# Fitting a minibinder to an SRPBCC family protein

The target is an SRPBCC family protein from a Bacteroidota bacterium, or possibly one domain of it.

Target sequence: MKIETKKASLNKSQNEIFEFLSDFRNFEKLMPKDKIEKWTATSETCSFNISGMADIGMKIEKTVPHSEINIISHGKNPFEFTLNVYIEPEGLDKSIAFFIFRGDINPFLKMMAEKPLTNFFNMLVAKMEEIYG

The 75-residue starting minibinder: QRKEKKEELYREAKRLYNKLKRILEDGDGDVDEEEAEKLLEKFPRAAFELAEYDDDDFDFAFAALELFEMFKKKQ

The binder docks mainly through its third helix, laying F58, F62 and L65 against a largely hydrophobic surface. Nearby, binder D59 forms a salt bridge with target K35, and the first helix reaches target M53.

All structures and outcomes here are computed predictions about the interface, not measurements. Each candidate makes substitutions in the working design, the best so far, and they carry forward only if it comes out ahead.

## 1. What do Y10F and E66L do?

Binder Y10, in helix 1, grazes target K35 and S51. In helix 3, E66 rests against target A54 and P78.

Prediction: The candidate comes out far behind, with no reliable docking. Both substitutions remove polar groups, but their effects cannot be separated.

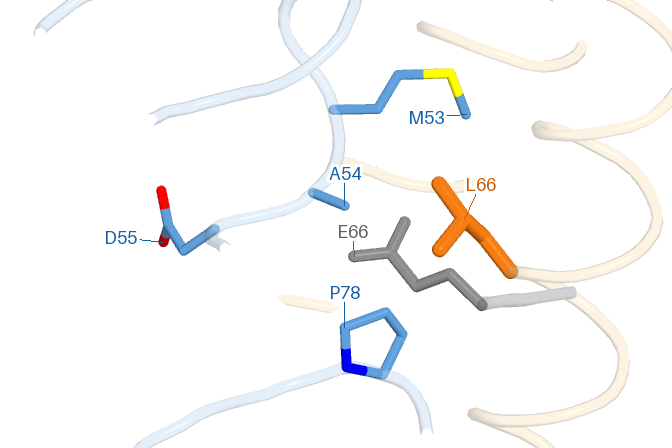
E66L beside target M53, A54 and P78, with the old side chain gray, the new one orange and target residues blue. Here and below, any dashes link polar atoms that lie close in one sampled model; the description keeps to bonds found in a majority of the models.

## 2. How do F48L and F60Y fare?

Binder F48, in helix 2, has no consistent target contact, while F60 in helix 3 touches target M53.

Prediction: The pair underperforms in silico. Binder L48 and P44 gain contact with target M112, and Y60 keeps target M53, so the contacts leave the decline unexplained.

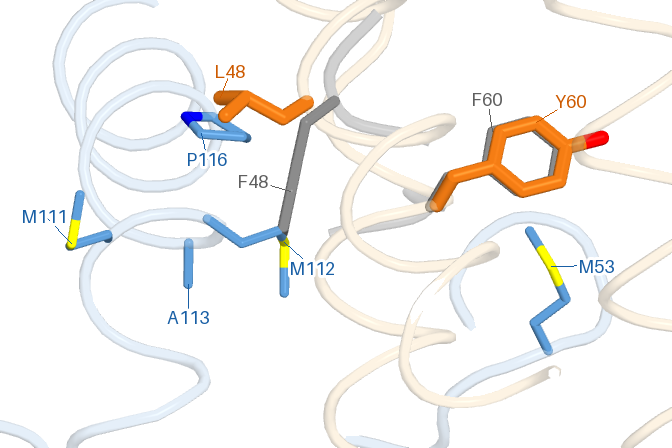
F48L and F60Y with target M53, M112 and P116.

## 3. What about D59E with E69R?

In helix 3, D59 pairs with target K35, hydrogen-bonds to target S51 and touches target M53. Binder E69 skims target P78 and N106.

Prediction: This candidate scores above the start and becomes the working design. The longer E59 keeps its charge and partners, while R69 settles against target P78. Extra reach at either position may help.

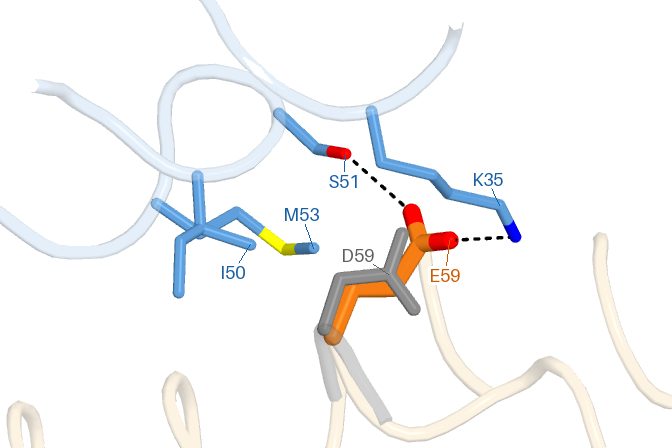
D59E near target K35, S51 and M53.

## 4. How do F62M and L65M compare?

Binder F62 nestles among target I50, I56, F79, L117 and F120. One turn along, L65 meets target F79, I105 and L109.

Prediction: The methionines come out behind. M65 adds target A113, while M62 gains target P78 but loses target L117 and F120. A flexible chain may fill this pocket less well than a ring.

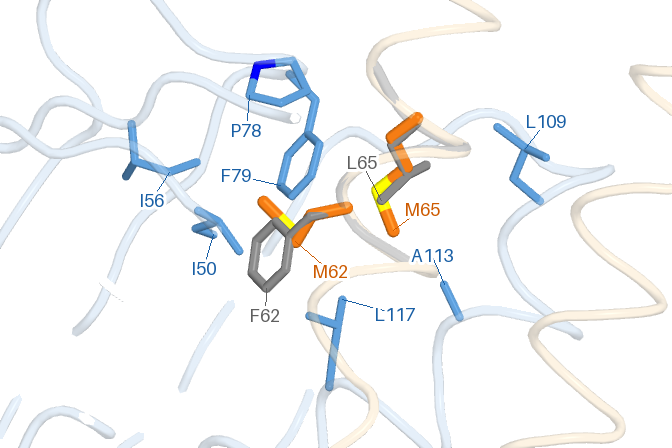
F62M and L65M among target I50, I56, F79 and L109.

## 5. What happens with F48L and F62Y?

In the working design, F48 touches target M112, and F62 occupies its hydrophobic pocket.

Prediction: The candidate comes out far ahead, and both substitutions carry forward. L48 and Y62 keep those partners. Elsewhere, binder D55 gains a salt bridge to target K115, A61 reaches target M112 and F68 reaches target F108, although E59 loses its hydrogen bond to target S51. The binder may seat better overall, but neither substitution can be credited alone.

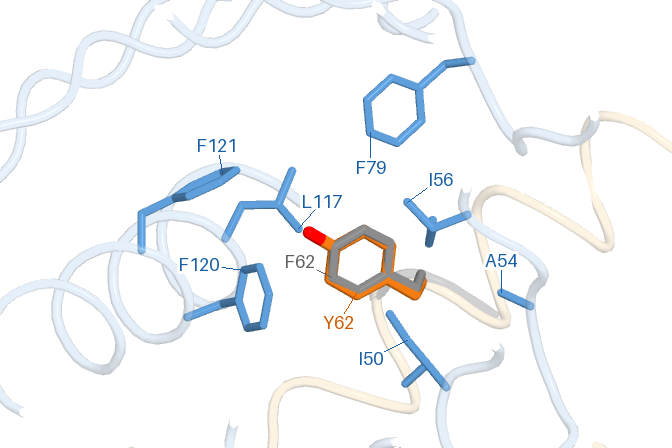
F62Y among target I50, I56, F79, L117 and F120.

## 6. What follows from Y62W and F68N?

Binder Y62 fills the pocket, and F68, later in helix 3, lies against target N106, F108 and L109.

Prediction: This pair scores far below the working design. W62 adds target F121, but N68 retains only target L109, and binder F58 loses target I50 and P116. Tryptophan's bulk may displace its neighbors, while polar asparagine probably covers the hydrophobic surface poorly.

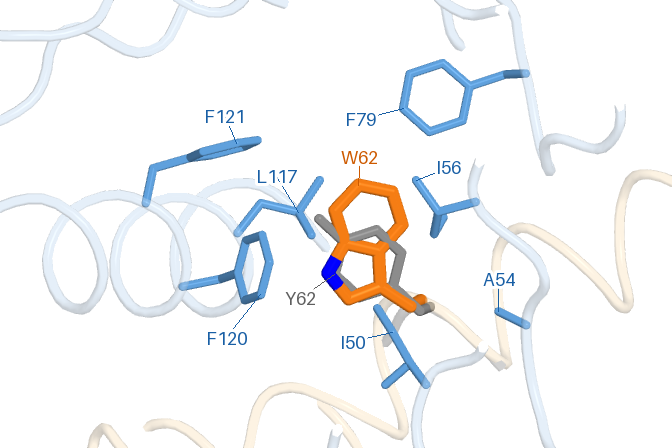
Y62W with target I50, F79, F120 and F121.

## 7. Where do P44L and L65A lead?

Binder P44, in helix 2, touches target L109 and M112. L65 spans target F79, I105 and L109.

Prediction: Together they are predicted to be harmful. L44 only brushes the target, and A65 keeps just target F79. New hydrogen bonds elsewhere apparently cannot make up for the lost packing.

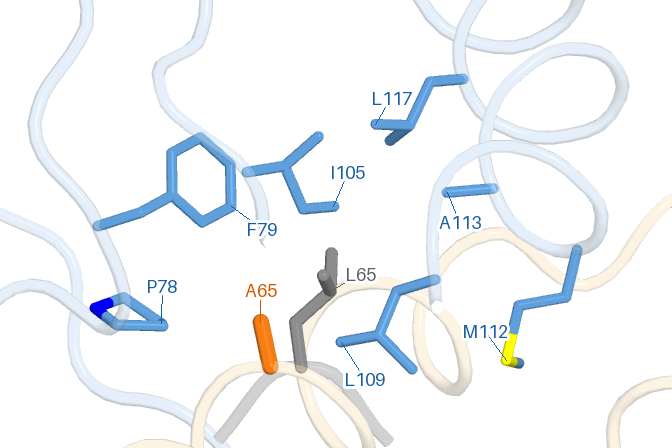
L65A beside target F79, I105 and L109.

## 8. Does L40Y make a difference?

Binder L40, in helix 2, makes glancing contact with target F108.

Prediction: The substitution underperforms in silico. The larger tyrosine finds no lasting partner, and binder D55 stops packing against target N119. How the two are linked is unclear.

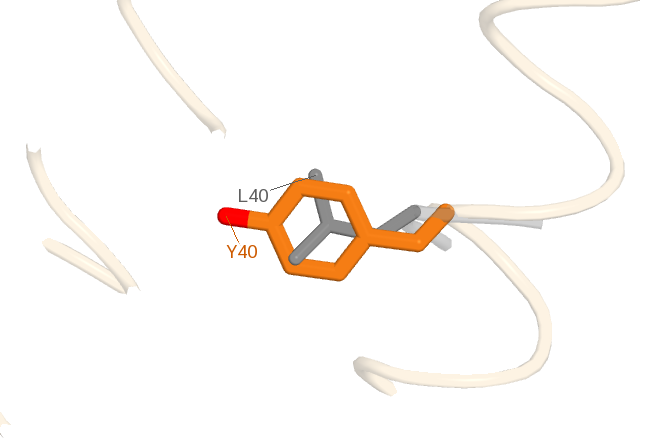
L40Y, with no target residue close enough to draw.

## 9. How do Y17M and A63V play out?

Binder Y17 and A63 both touch target M53, from helices 1 and 3 respectively.

Prediction: The candidate falls far behind and has no convincing placement on the target. Branched valine may crowd a tight space, or the aromatic ring at 17 may be missed.

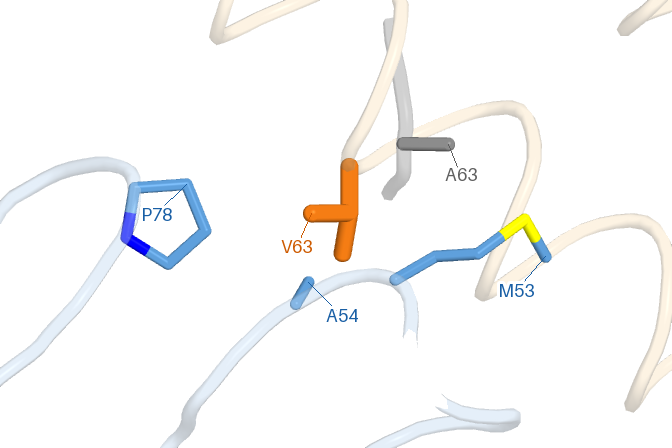
A63V laid onto the earlier design's pose, near target M53, A54 and P78.

## 10. What do Y17F and A63P bring?

The same binder residues, Y17 and A63, again start out against target M53.

Prediction: This pair scores far below the working design, and its docking is uncertain. Position 17 keeps a ring, so proline, which disrupts helical hydrogen bonding, is a plausible cause, though it is not tested alone.

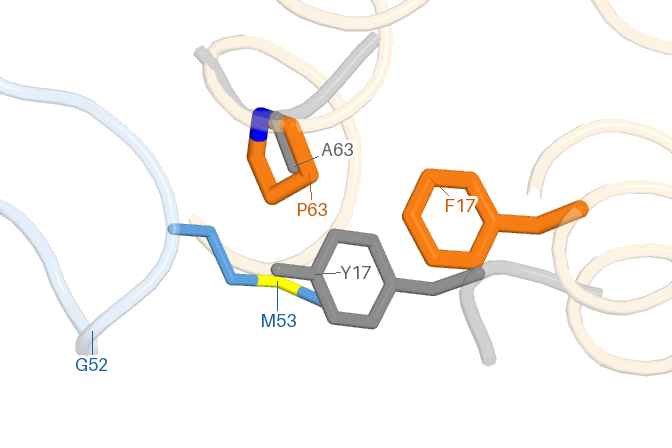
Y17F and A63P beside target G52 and M53.

## 11. What is the effect of A51M and D57S?

Binder A51, in helix 2, rests on target P116. In the following loop, D57 forms a salt bridge with target K35.

Prediction: The combination is predicted to be very harmful, and no dependable complex emerges. Serine removes a charge partner for the lysine, and methionine may be too large. Either could be responsible.

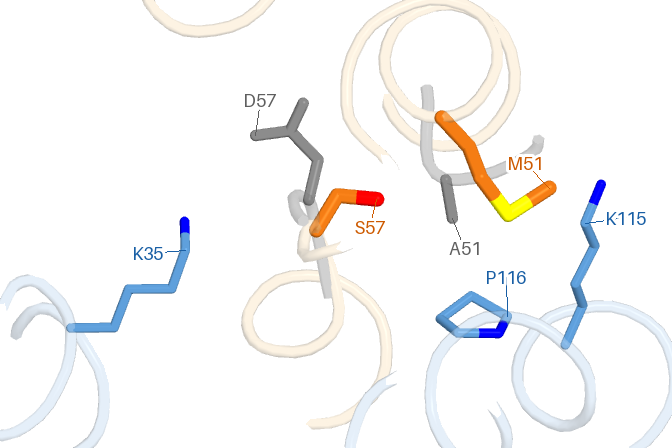
A51M and D57S with target K35, K115 and P116.

## 12. What does L65A do alone?

Binder L65 contacts target F79, I105 and L109, and this time binder P44 stays unchanged.

Prediction: The candidate underperforms by a wide margin. A65 reaches only target F79, suggesting that leucine's length is needed to bridge this hydrophobic patch. The contacts do not clearly explain the milder decline alongside P44L.

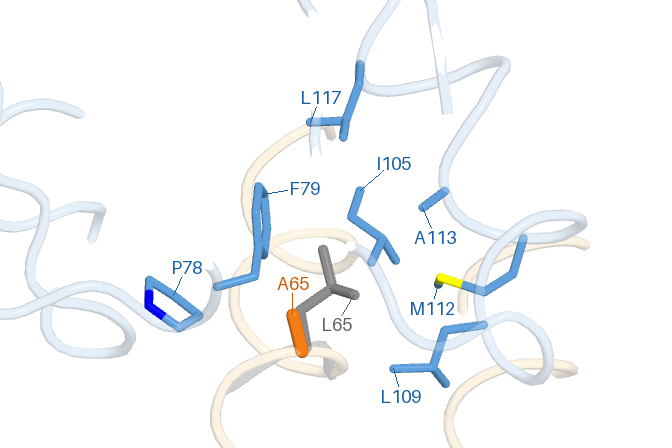
L65A facing target F79, I105 and L109.

## 13. How does A61I fare?

Binder A61, in helix 3, sits against target M112 and P116.

Prediction: Isoleucine comes out far behind, leaving the binder without a trustworthy pose. Alanine's small methyl group probably allows a close approach to the target helix that a branched chain obstructs.

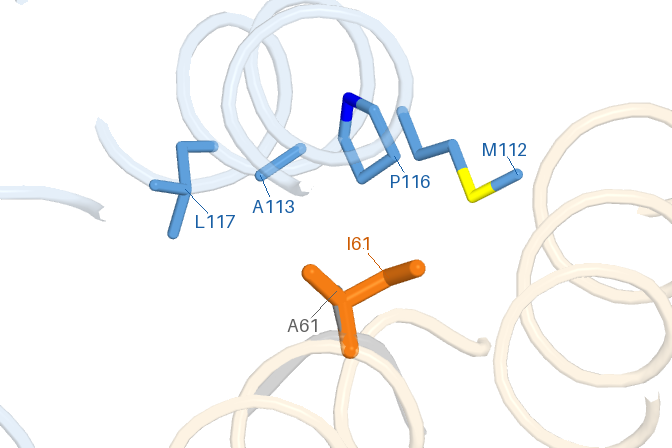
A61I near target M112, A113 and P116.

## 14. What about Y17F with A61L?

Binder Y17 leans on target M53, while A61 faces target M112 and P116.

Prediction: The pair scores far below the working design, with no clear docking arrangement. Crowding at 61 would fit the isoleucine result, although losing the hydroxyl at 17 could also matter.

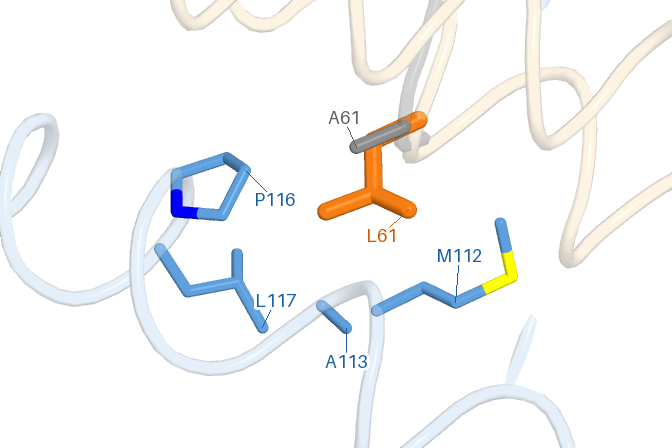
A61L near target M112, A113 and P116.

## 15. What does D55P change?

Binder D55, in the loop before helix 3, forms a salt bridge with target K115. It also meets target N119 through packing and a backbone hydrogen bond.

Prediction: D55P outperforms the working design in silico and carries forward. P55 still touches target N119 but gives up both polar interactions, so contacts alone do not explain the gain. Proline may hold the loop in a favorable shape.

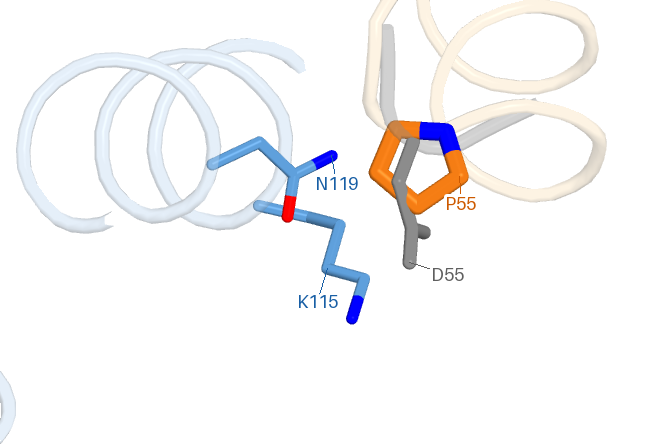
D55P beside target K115 and N119.

## 16. How do K19I and A51V compare?

Binder K19, in helix 1, has no regular target partner. A51 touches target P116 and makes a backbone hydrogen bond to target N119.

Prediction: The candidate lands far behind and cannot be placed with confidence. As with methionine, extra bulk at 51 may be the problem, but neither is tested alone.

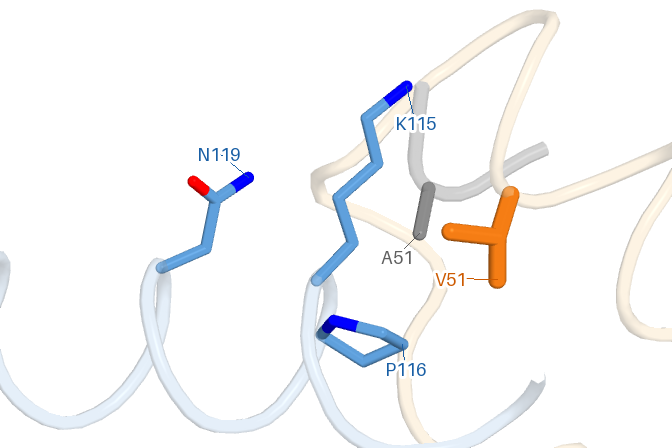
A51V with target K115, P116 and N119.

## 17. What happens when A61I joins L65A?

Binder A61 meets target M112 and P116. A turn away, L65 covers target F79, I105 and L109.

Prediction: The combination is predicted to be strongly harmful. I61 touches target A113 and P116, A65 keeps only target F79, and binder Y62 loses target F120. Shrinking one side chain apparently does not compensate for enlarging its neighbor.

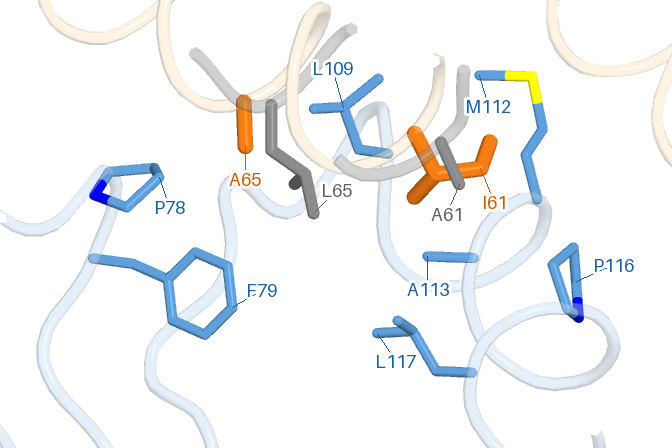
A61I and L65A among target F79, L109, A113 and P116.

## 18. What does F58V do?

Binder F58, early in helix 3, contacts target P32, K35, P116, F120 and M123.

Prediction: Valine scores far below phenylalanine, and no credible pose is found. It is probably too short to span the surface that the ring covers.

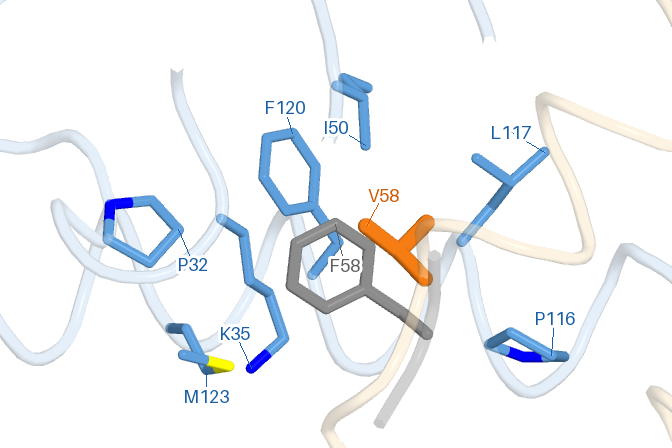
F58V among target P32, K35, P116, F120 and M123.

## What this target wants from a binder

The best design is candidate 15, carrying F48L, D55P, D59E, F62Y and E69R. It comes out far ahead of the start, with a confidently predicted interface.

Final sequence: QRKEKKEELYREAKRLYNKLKRILEDGDGDVDEEEAEKLLEKFPRAALELAEYDPDDFEFAYAALELFRMFKKKQ

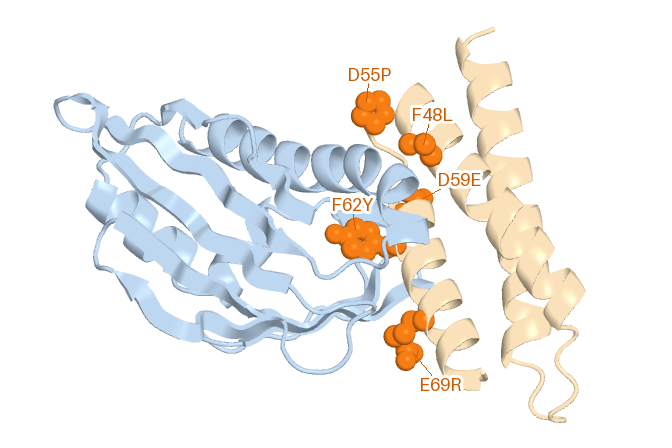
The final complex, with the target pale blue, the binder pale orange and side chains that differ from the start as orange spheres.

The predictions favor a hydrophobic face on binder helix 3: a broad ring at 58, an aromatic residue such as tyrosine at 62, and leucine at 65 to reach target F79, I105 and L109. Binder F68 and L48 extend this face toward target F108 and M112.

Between the large side chains, they favor alanine, most clearly at binder position 61. The same may hold at 51 and 63, where the evidence comes only from paired substitutions. At the edges, the best design keeps acidic residues at 57 and 59 beside target K35, Y17 against target M53, R69 against target P78, and proline at loop position 55.

The clearest things to avoid, according to the predictions, are shrinking binder F58 or L65 and enlarging A61. Proline within helix 3 and tryptophan at 62 also look risky, though neither is tested alone.